Side-chain replacements in a minibinder against a coral dehydrogenase/reductase

The site on dehydrogenase/reductase SDR family member 7-like, from Scleractinia, mixes aliphatic helix surfaces with charged side chains and exposed loop backbone. A binder must cover the nonpolar parts without stripping water from polar groups that it cannot pair. All structures and binding effects described here come from prediction rather than experiment.

Target sequence: MKNLLKMSSSILERLIFLVNNGGRSQRSLVKKTSLEVDKALINLNLIGTISLTKAVLPHMIERLYGQIVIVSSVLGKFGWPYGAAYCASKHALQGYFDSARIELTQHNIQVQTVLPGPVKSNITRHAFTEDVNVQFKETSNYQEIQARKMPTERCAKLMLVGMANNLDELWISENPMLLMTYANQYFPTVFRWFSNEFLLERITKLYMKEN

Starting binder, 70 residues: GLSAEEILIYIAMFLMQVDMQRQMGTLDPEVQQVKDELAEFFRENPDDLEDAEKVAREMGVKNFKKILNQ

Folding the sequences together gives this model.
């Protein structure tokens, strides 16, 4: 292990982010989404995260120290059209790891949930659609849309800041998603009315523009 | 920061993620890029590769070198 500690911090930060943010997004209406896609999203986003956590947990318990960082989403707090199973999987992470935090405090293990908004990544590029064998294909507008999102390196740096400050839950997002997350938190009835009235048309229009 | 053993545990978990993405479909290019950079590091540091493979095997990762070098 002589040179391992000399590994570039950029590689290590990106590696940690990707380990904790493994999963797939979704772009399909509930009416058109196969149950197989629902199961795949739950399996990849929720069960995969639990499995990775369980792989490291005995080591952390033995040394009475550890930090588990779970990458959920702002969509772990509210719903989003075309993303029902994705939202369900990210909400389930919140519940699972809030419960785990309570149990693991006795072992001096910290559990942090990070809720990012839109971040530059290829997760939409490989999103599930209506069936497990139908994949999203990148359009000419994909790269321009990605350029408006937060850089992955910035998101990873903010995650590390939250880890250093022992935050139980960290929201990492630019507006308008950050404002929507606050609105859902403090004015849930008004936010739900707004979502029911306006979000489907707006997001459908955005997704048609990407094609 | 992180101890060397903790880093090796994260590397093993990362390669489990790589393997899972390959089995489920197309590997995410960002994940592929980080895997390639990690492979480059271990090509230059074979003693660290041996340690990483040992830790990965203890965590149940069987084909560590195959996952890393594909």
């Amino acid at each position: 292990m002589k040179n391992l500690l000399k590994m570039s911090s950029s590689i290590l930060e990106r590696l940690i982010f990707l380990v904790n943010n493994g999963g797939r997004s979704q772009r399909s209406l509930v009416k058109k989404t196969s149950l197989e896609v629902d199961k795949a999203l739950i399996n990849l986003n929720l069960i995969g995260t639990i499995s990775l956590t369980k792989a490291v947990l005995p080591h952390m318990i033995e040394r009475l120290y550890g930090q588990i960082v779970i990458v959920s989403s702002v969509l772990g707090k509210f719903g989003w059209p075309y993303g029902a199973a994705y939202c369900a999987s990210k909400h389930a992470l919140q519940g699972y790891f809030d419960s785990a935090r309570i149990e693991l405090t006795q072992h001096n293990i910290q559990v942090q949930t990070v809720l990012p908004g839109p971040v530059k990544s290829n997760i939409t590029r490989h999103a599930f659609t209506e069936d497990v064998n139908v994949q999203f294909k990148e359009t000419s507008n994909y790269q321009e849309i990605q350029a408006r999102k937060m850089p992955t390196e910035r998101c990873a740096k903010l995650m590390l800041v939250g880890m250093a400050n022992n935050l139980d839950e960290l929201w990492i997002s630019e507006n308008p998603m950050l404002l929507m997350t606050y609105a859902n938190q403090y004015f849930p009835t008004v936010f739900r009315w707004f979502s029911n009235e306006f979000l489907l048309e707006r997001i459908t229009k955005l997704y048609m523009k990407e094609n | 920061g992180l101890s060397a053993e903790e880093i090796l545990i994260y590397i093993a978990m990362f390669l489990m993620q790589v393997d899972m993405q390959r089995q489920m479909g197309t590997l995410d290019p960002e994940v592929q890029q980080v895997k390639d950079e990690l492979a480059e590091f271990f090509r230059e540091n074979p003693d660290d590769l041996e340690d990483a493979e040992k830790v990965a095997r203890e965590m149940g990762v069987k084909n560590f070198k195959k996952i890393l070098n594909q």

Each round alters the best design so far, the incumbent, and is judged against it. Replacements always refer to the binder.

1. L8K+D19T+Q23E+V31T is predicted to bind better and becomes the incumbent. In the binder's first helix, K8 keeps the leucine's contact with target L4 but leaves target M1, while positions 19 and 23 have no steady partner before or after. In the second helix, T31 only grazes target L18, which valine packed against. Elsewhere, binder Q17 gains a hydrogen bond to the backbone of target L18, and binder F42 reaches target L4. These indirect changes may outweigh the lost contacts, but no single replacement can be credited.

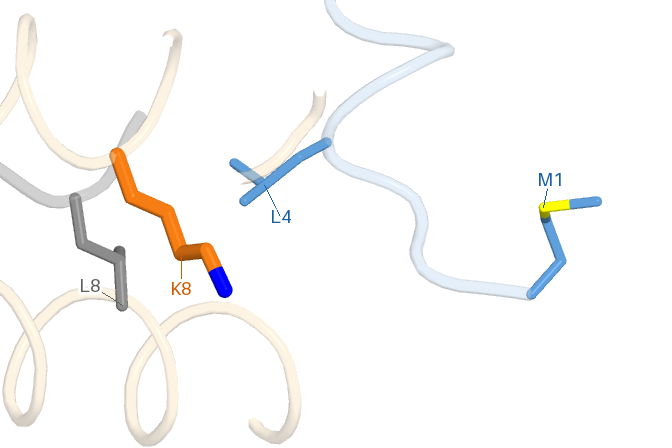
L8K beside target M1 and L4, with the old side chain gray, the new one orange and target residues blue. Dashes in these pictures mark polar contacts in a single prediction; the text counts only contacts that most of the models share.

2. With Q17D, the modelled interaction gets weaker. The glutamine, in the first helix, bonds to the backbone of target L18 and lies against target V19 and L52. The variant has no reliable placement. In this arrangement, a shorter, charged side chain probably cannot keep that bond and sits poorly among aliphatic neighbors.

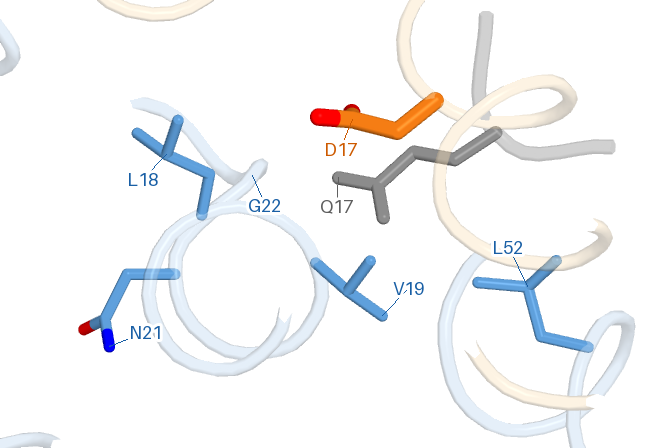
Q17D near target L18, V19, G22 and L52.

3. F14T+T26I+Q33N+F41L brings a large predicted loss. Binder F14 covers target L15, L18 and V19, and binder F41 covers target N3, L4 and M7; binder T26 and Q33 are marginal to the interface. No dependable complex emerges. Putting a small, polar threonine against an aliphatic patch is a plausible cause, though it is not tested alone.

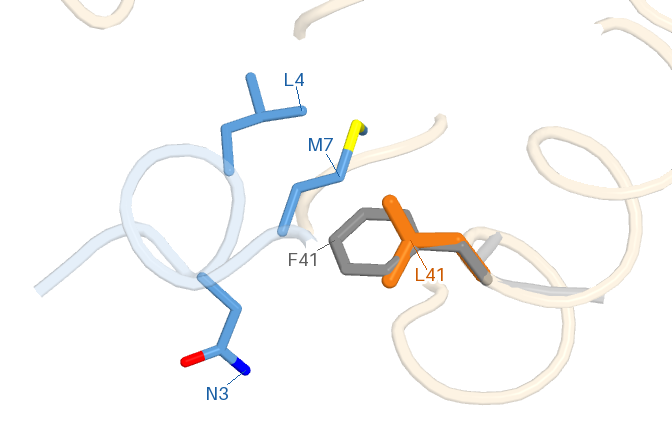
F41L in an overlay with target N3, L4 and M7.

4. I9H+Q17Y+P29S+L38F is predicted to bind worse. In the incumbent, binder I9 rests on target H59, binder P29 on target H126 and binder L38 on target L15. The variant's position is uncertain. Aromatic rings at 17 and 38 may crowd sites fitted to smaller side chains, but the effects cannot be separated.

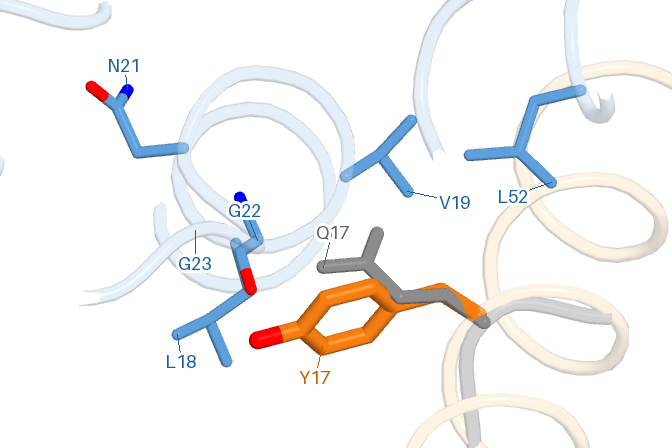
Q17Y in an overlay with target L18, V19, G22 and L52.

5. F14L+M16Q+Q17D makes the modelled interaction much stronger, and all three replacements are carried forward. The binder shifts on the target. Its L14 still covers target L15, L18 and V19, but position 16 moves from target L52 and A55 to A40, N43 and L44, and D17 now lies against target L44. Binder I9 leaves target H59 for S51. Since Q17D alone gives a predicted loss in round 2, its effect appears to depend on its neighbors, perhaps because the shift gives aspartate different surroundings.

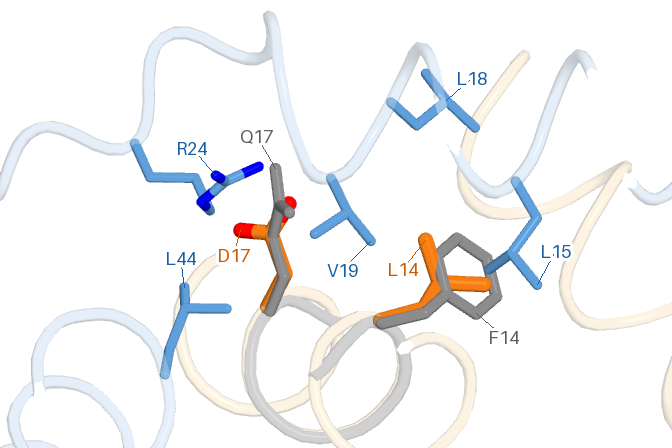
Q17D and F14L in an overlay with target L15, L18, V19, R24 and L44.

6. A large predicted loss follows K8M+D17L+M20T+M24Q. All four positions are in the first helix, where K8 touches target L4, D17 touches target L44, M20 reaches target R24 and L41, and M24 meets target R27 and S28. The variant cannot be placed with confidence. Removing the carboxylate and trading both flexible methionines for polar residues may undo the fit along the target's loop.

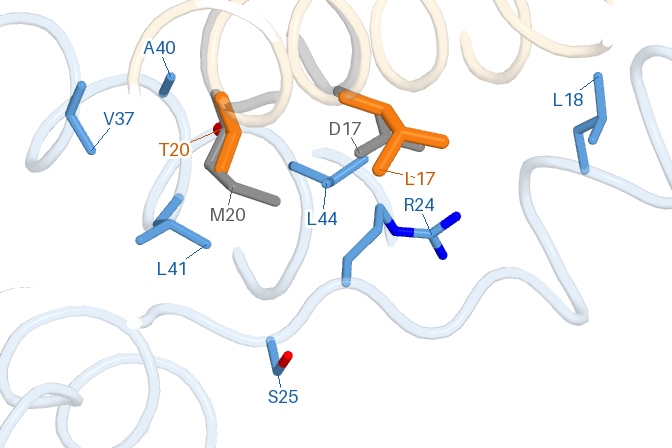
D17L and M20T in an overlay with target R24, S25, V37, L41 and L44.

7. L2M+K8Y+L14I+L38F is predicted to bind much worse. Binder L2 contacts target I16, binder K8 target L4, binder L14 the target's L15/L18/V19 patch, and binder L38 target M7. Every new side chain offers nonpolar surface, yet no clear binding arrangement results. Shape may be the obstacle, as isoleucine branches close to the backbone and the rings need more room.

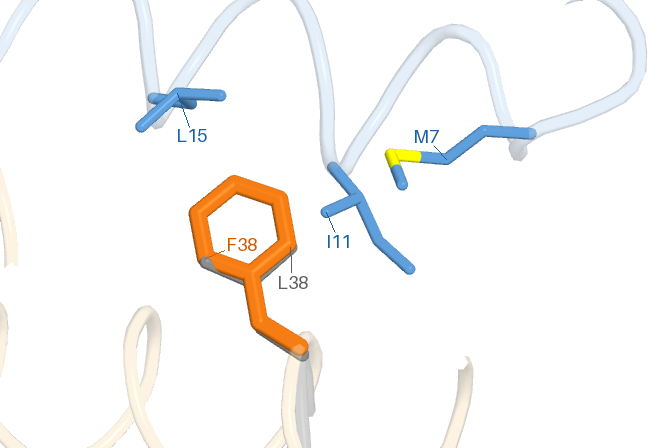
L38F in an overlay with target M7, I11 and L15.

8. The modelled interaction gets much weaker with D17E+Q33V+E37G. Binder E37, in the second helix, forms a salt bridge with target R14 and packs against target I11, whereas binder Q33 only brushes that arginine. The variant's docking is unresolved. Glycine removes the charge partner and tends to loosen helices, and glutamate at 17 may be too long for the space beside target L44.

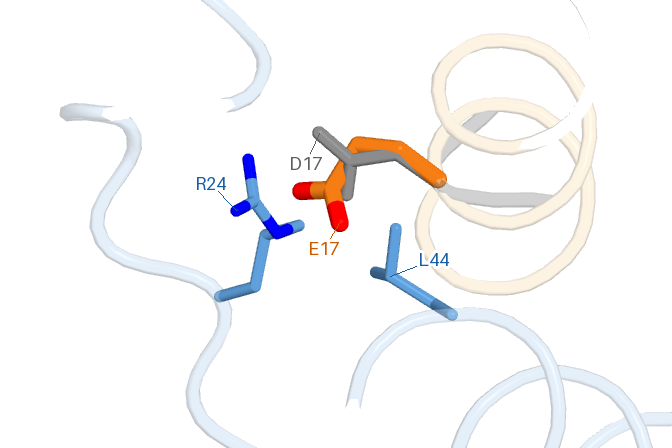
D17E in an overlay with target R24 and L44.

9. I9A+I11V+P29E+V34I also gives a large predicted loss. Binder I9 lies on target S51 and L52, and binder V34 sits against target R14, L15 and L18; binder I11 and P29 make little or no contact. With no trustworthy model of the complex, reduced coverage at 9 and crowding at 34 are only possibilities.

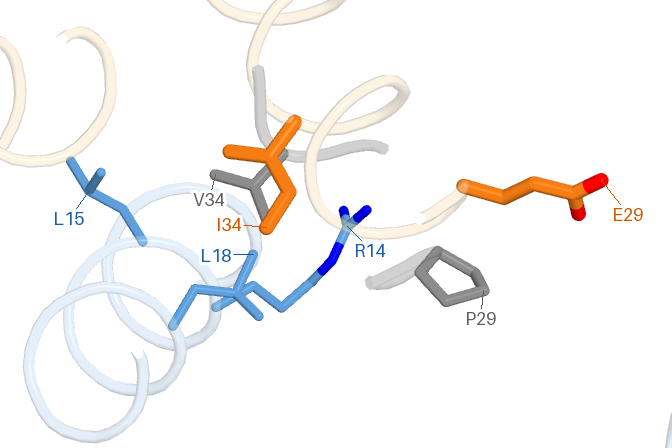
V34I and P29E with target R14, L15 and L18.

10. I7Y leaves predicted binding about the same, and the incumbent stays. The tyrosine, early in the first helix, keeps contact with target L12 and exchanges target L4 for L5. Hydrogen bonds appear from binder Q16 to target N43 and from binder E23 to the backbone of target S34, while binder D48 loses its hold on target N3. The position seems to have room for a ring without profiting from it.

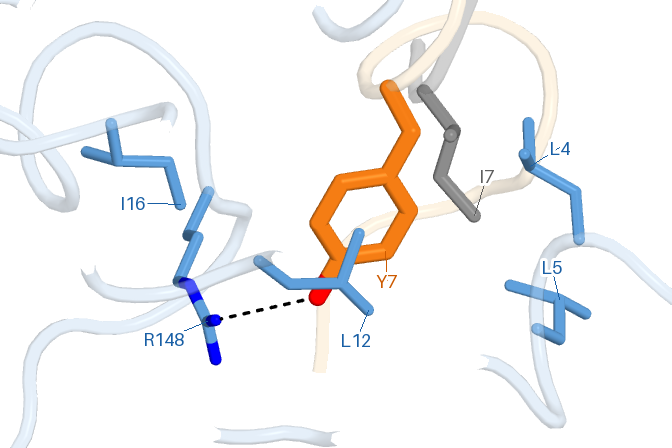
I7Y among target L4, L5, L12 and I16.

11. For E23H+V34I+N45L, the prediction is much weaker binding. Binder E23 lies against target V37, and binder N45, in a loop, hydrogen-bonds to target N3. The variant finds no settled position. Leucine cannot make that side-chain bond, histidine removes a negative charge, and V34I again adds bulk beside target L15 and L18; any of these could contribute.

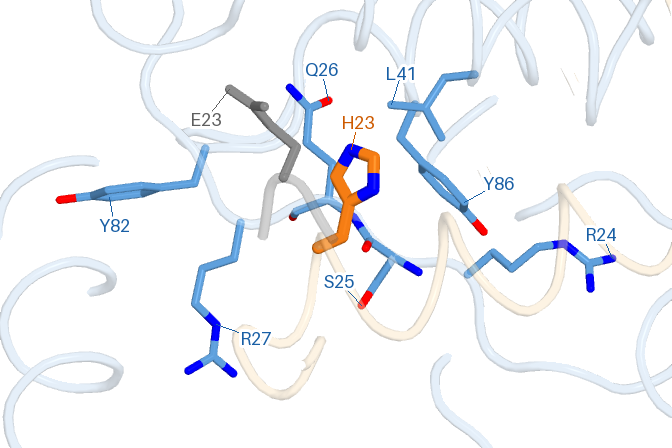
E23H in an overlay with target R24, S25, Q26 and R27.

12. F41L yields a predicted gain and joins the incumbent. In the second helix, phenylalanine touches target N3, L4 and M7, whereas leucine keeps only M7. Binder D48 also stops packing against target N3. The contacts do not explain the gain, although a smaller side chain might let the helix settle more comfortably. The same replacement is part of round 3, on an earlier incumbent, showing that a group's outcome need not apply to each member.

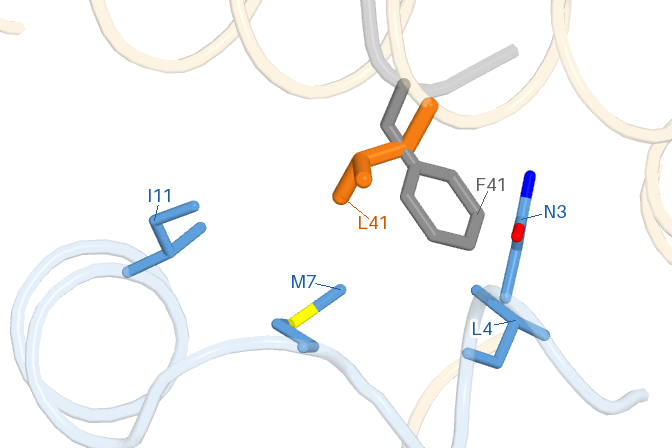
F41L beside target N3, L4, M7 and I11.

13. E23N+E30Y+L38I+E44D is predicted to bind far worse. Binder E23 now hydrogen-bonds to both the side chain and backbone of target S34, and binder E30 pairs with target R14 while touching target L18. Binder L38 meets target M7, and binder E44 has no steady partner. No reliable complex is obtained. Shortening residue 23 and neutralizing residue 30 plausibly remove polar anchors on both helices.

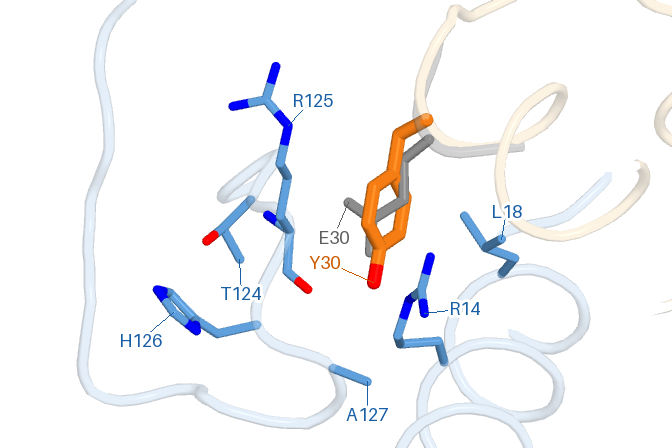
E30Y in an overlay with target R14, L18 and H126.

14. E5D+K8I+L14M+E23Q greatly weakens the modelled interaction. Binder E5 only skims target A55, but binder K8 contacts target M1 and L4, binder L14 covers its aliphatic patch, and binder E23 bonds to target S34. The variant's placement is doubtful. Even these mostly conservative replacements may disturb the shape at 14 or the hydrogen bonding at 23.

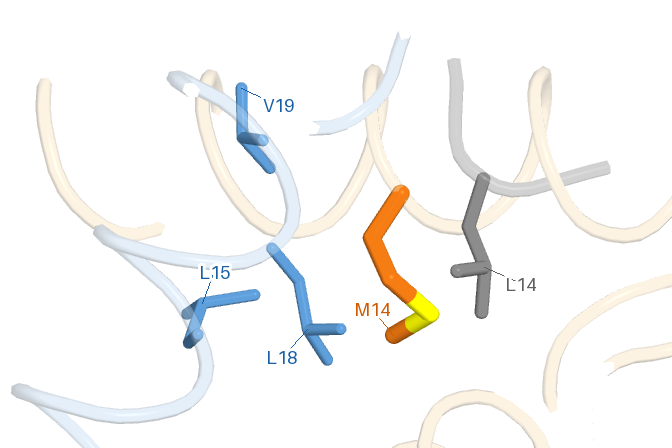
L14M against target L15, L18 and V19.

15. D17N alone produces a large predicted loss. The aspartate lies against target G22 and L44 and hydrogen-bonds to the backbone of target G23. Asparagine is almost the same size, yet leaves the complex poorly defined. This suggests that, in the shifted arrangement, the loop backbone favors a charged acceptor with short reach. That reading also fits the leucine and glutamate variants of rounds 6 and 8.

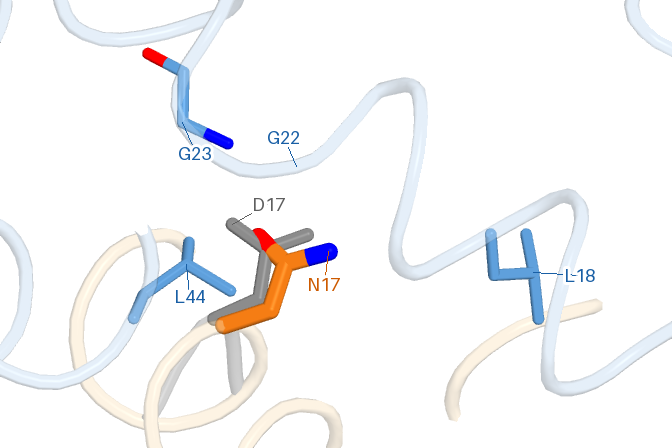
D17N in an overlay with target L18, G22, G23 and L44.

16. I7R+M13A+D28S is predicted to bind much worse. Binder M13 spans target V19, L44, G48 and L52, binder I7 touches target L12, and binder D28 lies only loosely by target L18. No convincing arrangement remains. Alanine probably leaves a cavity in the middle of the interface, and arginine puts charge beside a leucine where isoleucine and tyrosine are both accepted.

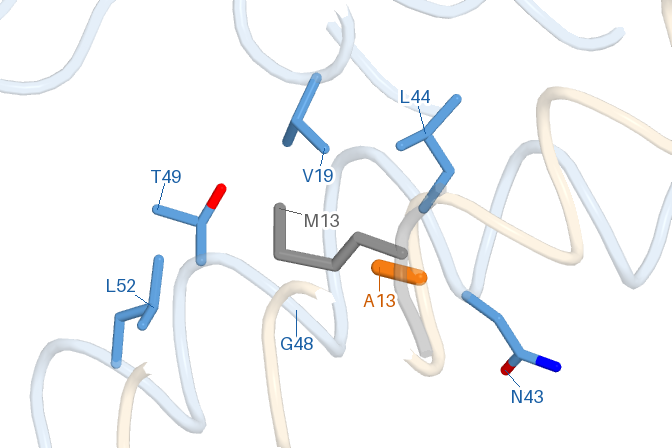
M13A in an overlay with target V19, L44, G48 and L52.

17. With Y10L+I11T+E30D, the modelled interaction is essentially unchanged, so the incumbent is retained. Binder L10 keeps the tyrosine's contacts with target L15, V19 and L52 but loses I16, and position 11 stays marginal. Binder D30 preserves the salt bridge to target R14 while leaving target L18. Binder Q33 gains a hydrogen bond to that arginine, and binder L14 loses target V19. Keeping nonpolar character at 10 and charge at 30 appears sufficient here.

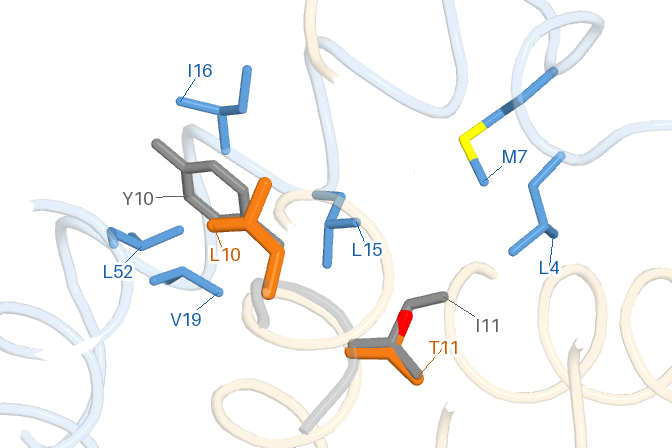
Y10L and I11T with target L4, M7, L15, I16, V19 and L52.

18. M20T+N45S+M59Y brings a large predicted loss. Binder M20 lies among target G23, S25, Q26, V37 and L41, but threonine makes no steady contact. Binder S45 still touches target N3, and position 59, in the third helix, moves from target I47 to A55. The whole binder shifts, its E6 and I9 leaving target L52. Losing methionine's reach is a likely contributor, consistent with round 6, although M20T is never isolated.

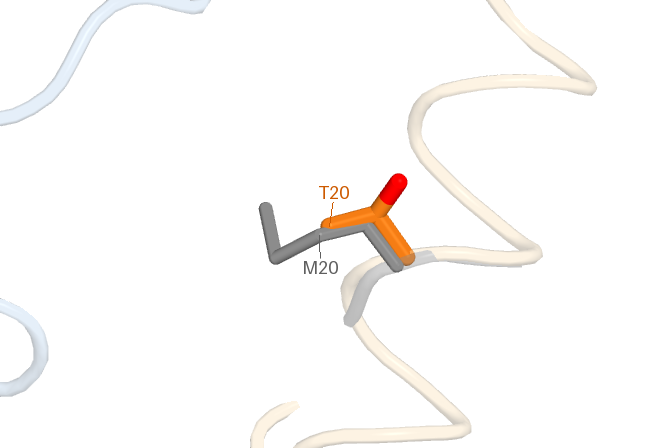
M20T in an overlay, with no target residue close enough to be drawn.

The best design overall is the incumbent from round 12, which carries L8K+F14L+M16Q+Q17D+D19T+Q23E+V31T+F41L. It is predicted to bind far better than the starting binder, and its interface is modelled with confidence.

Final binder: GLSAEEIKIYIAMLLQDVTMQREMGTLDPETQQVKDELAELFRENPDDLEDAEKVAREMGVKNFKKILNQ

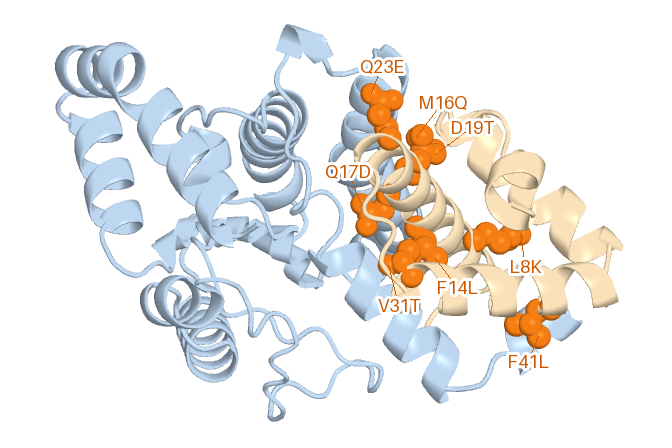
The final complex, with the target pale blue, the binder pale orange and side chains that differ from the start as orange spheres.

The predictions favor a nonpolar core on the binder's first helix. Binder I9, Y10, M13 and L14 together cover target L15, L18, V19, L44 and L52, and a long, flexible M20 reaches the target's loop and V37. Positions 7 and 10 tolerate some variation among large hydrophobic side chains. On the second helix, the favored residues are valine at 34 and leucine at 38 and 41, the last preferred over phenylalanine in a direct comparison.

Around this core, the predictions favor precisely placed polar groups: binder D17 at the backbone of target G23, binder Q16 at target N43, binder E23 at target S34, and acids at binder 30 and 37 for target R14. Aspartate at 17 has the clearest support, but only in designs that also carry L14 and Q16. The models argue against its amide substitute and, less directly because the replacements come in groups, against shortening binder M13 or M20, adding bulk at 34 or 38, and removing the acids at 23, 30 or 37.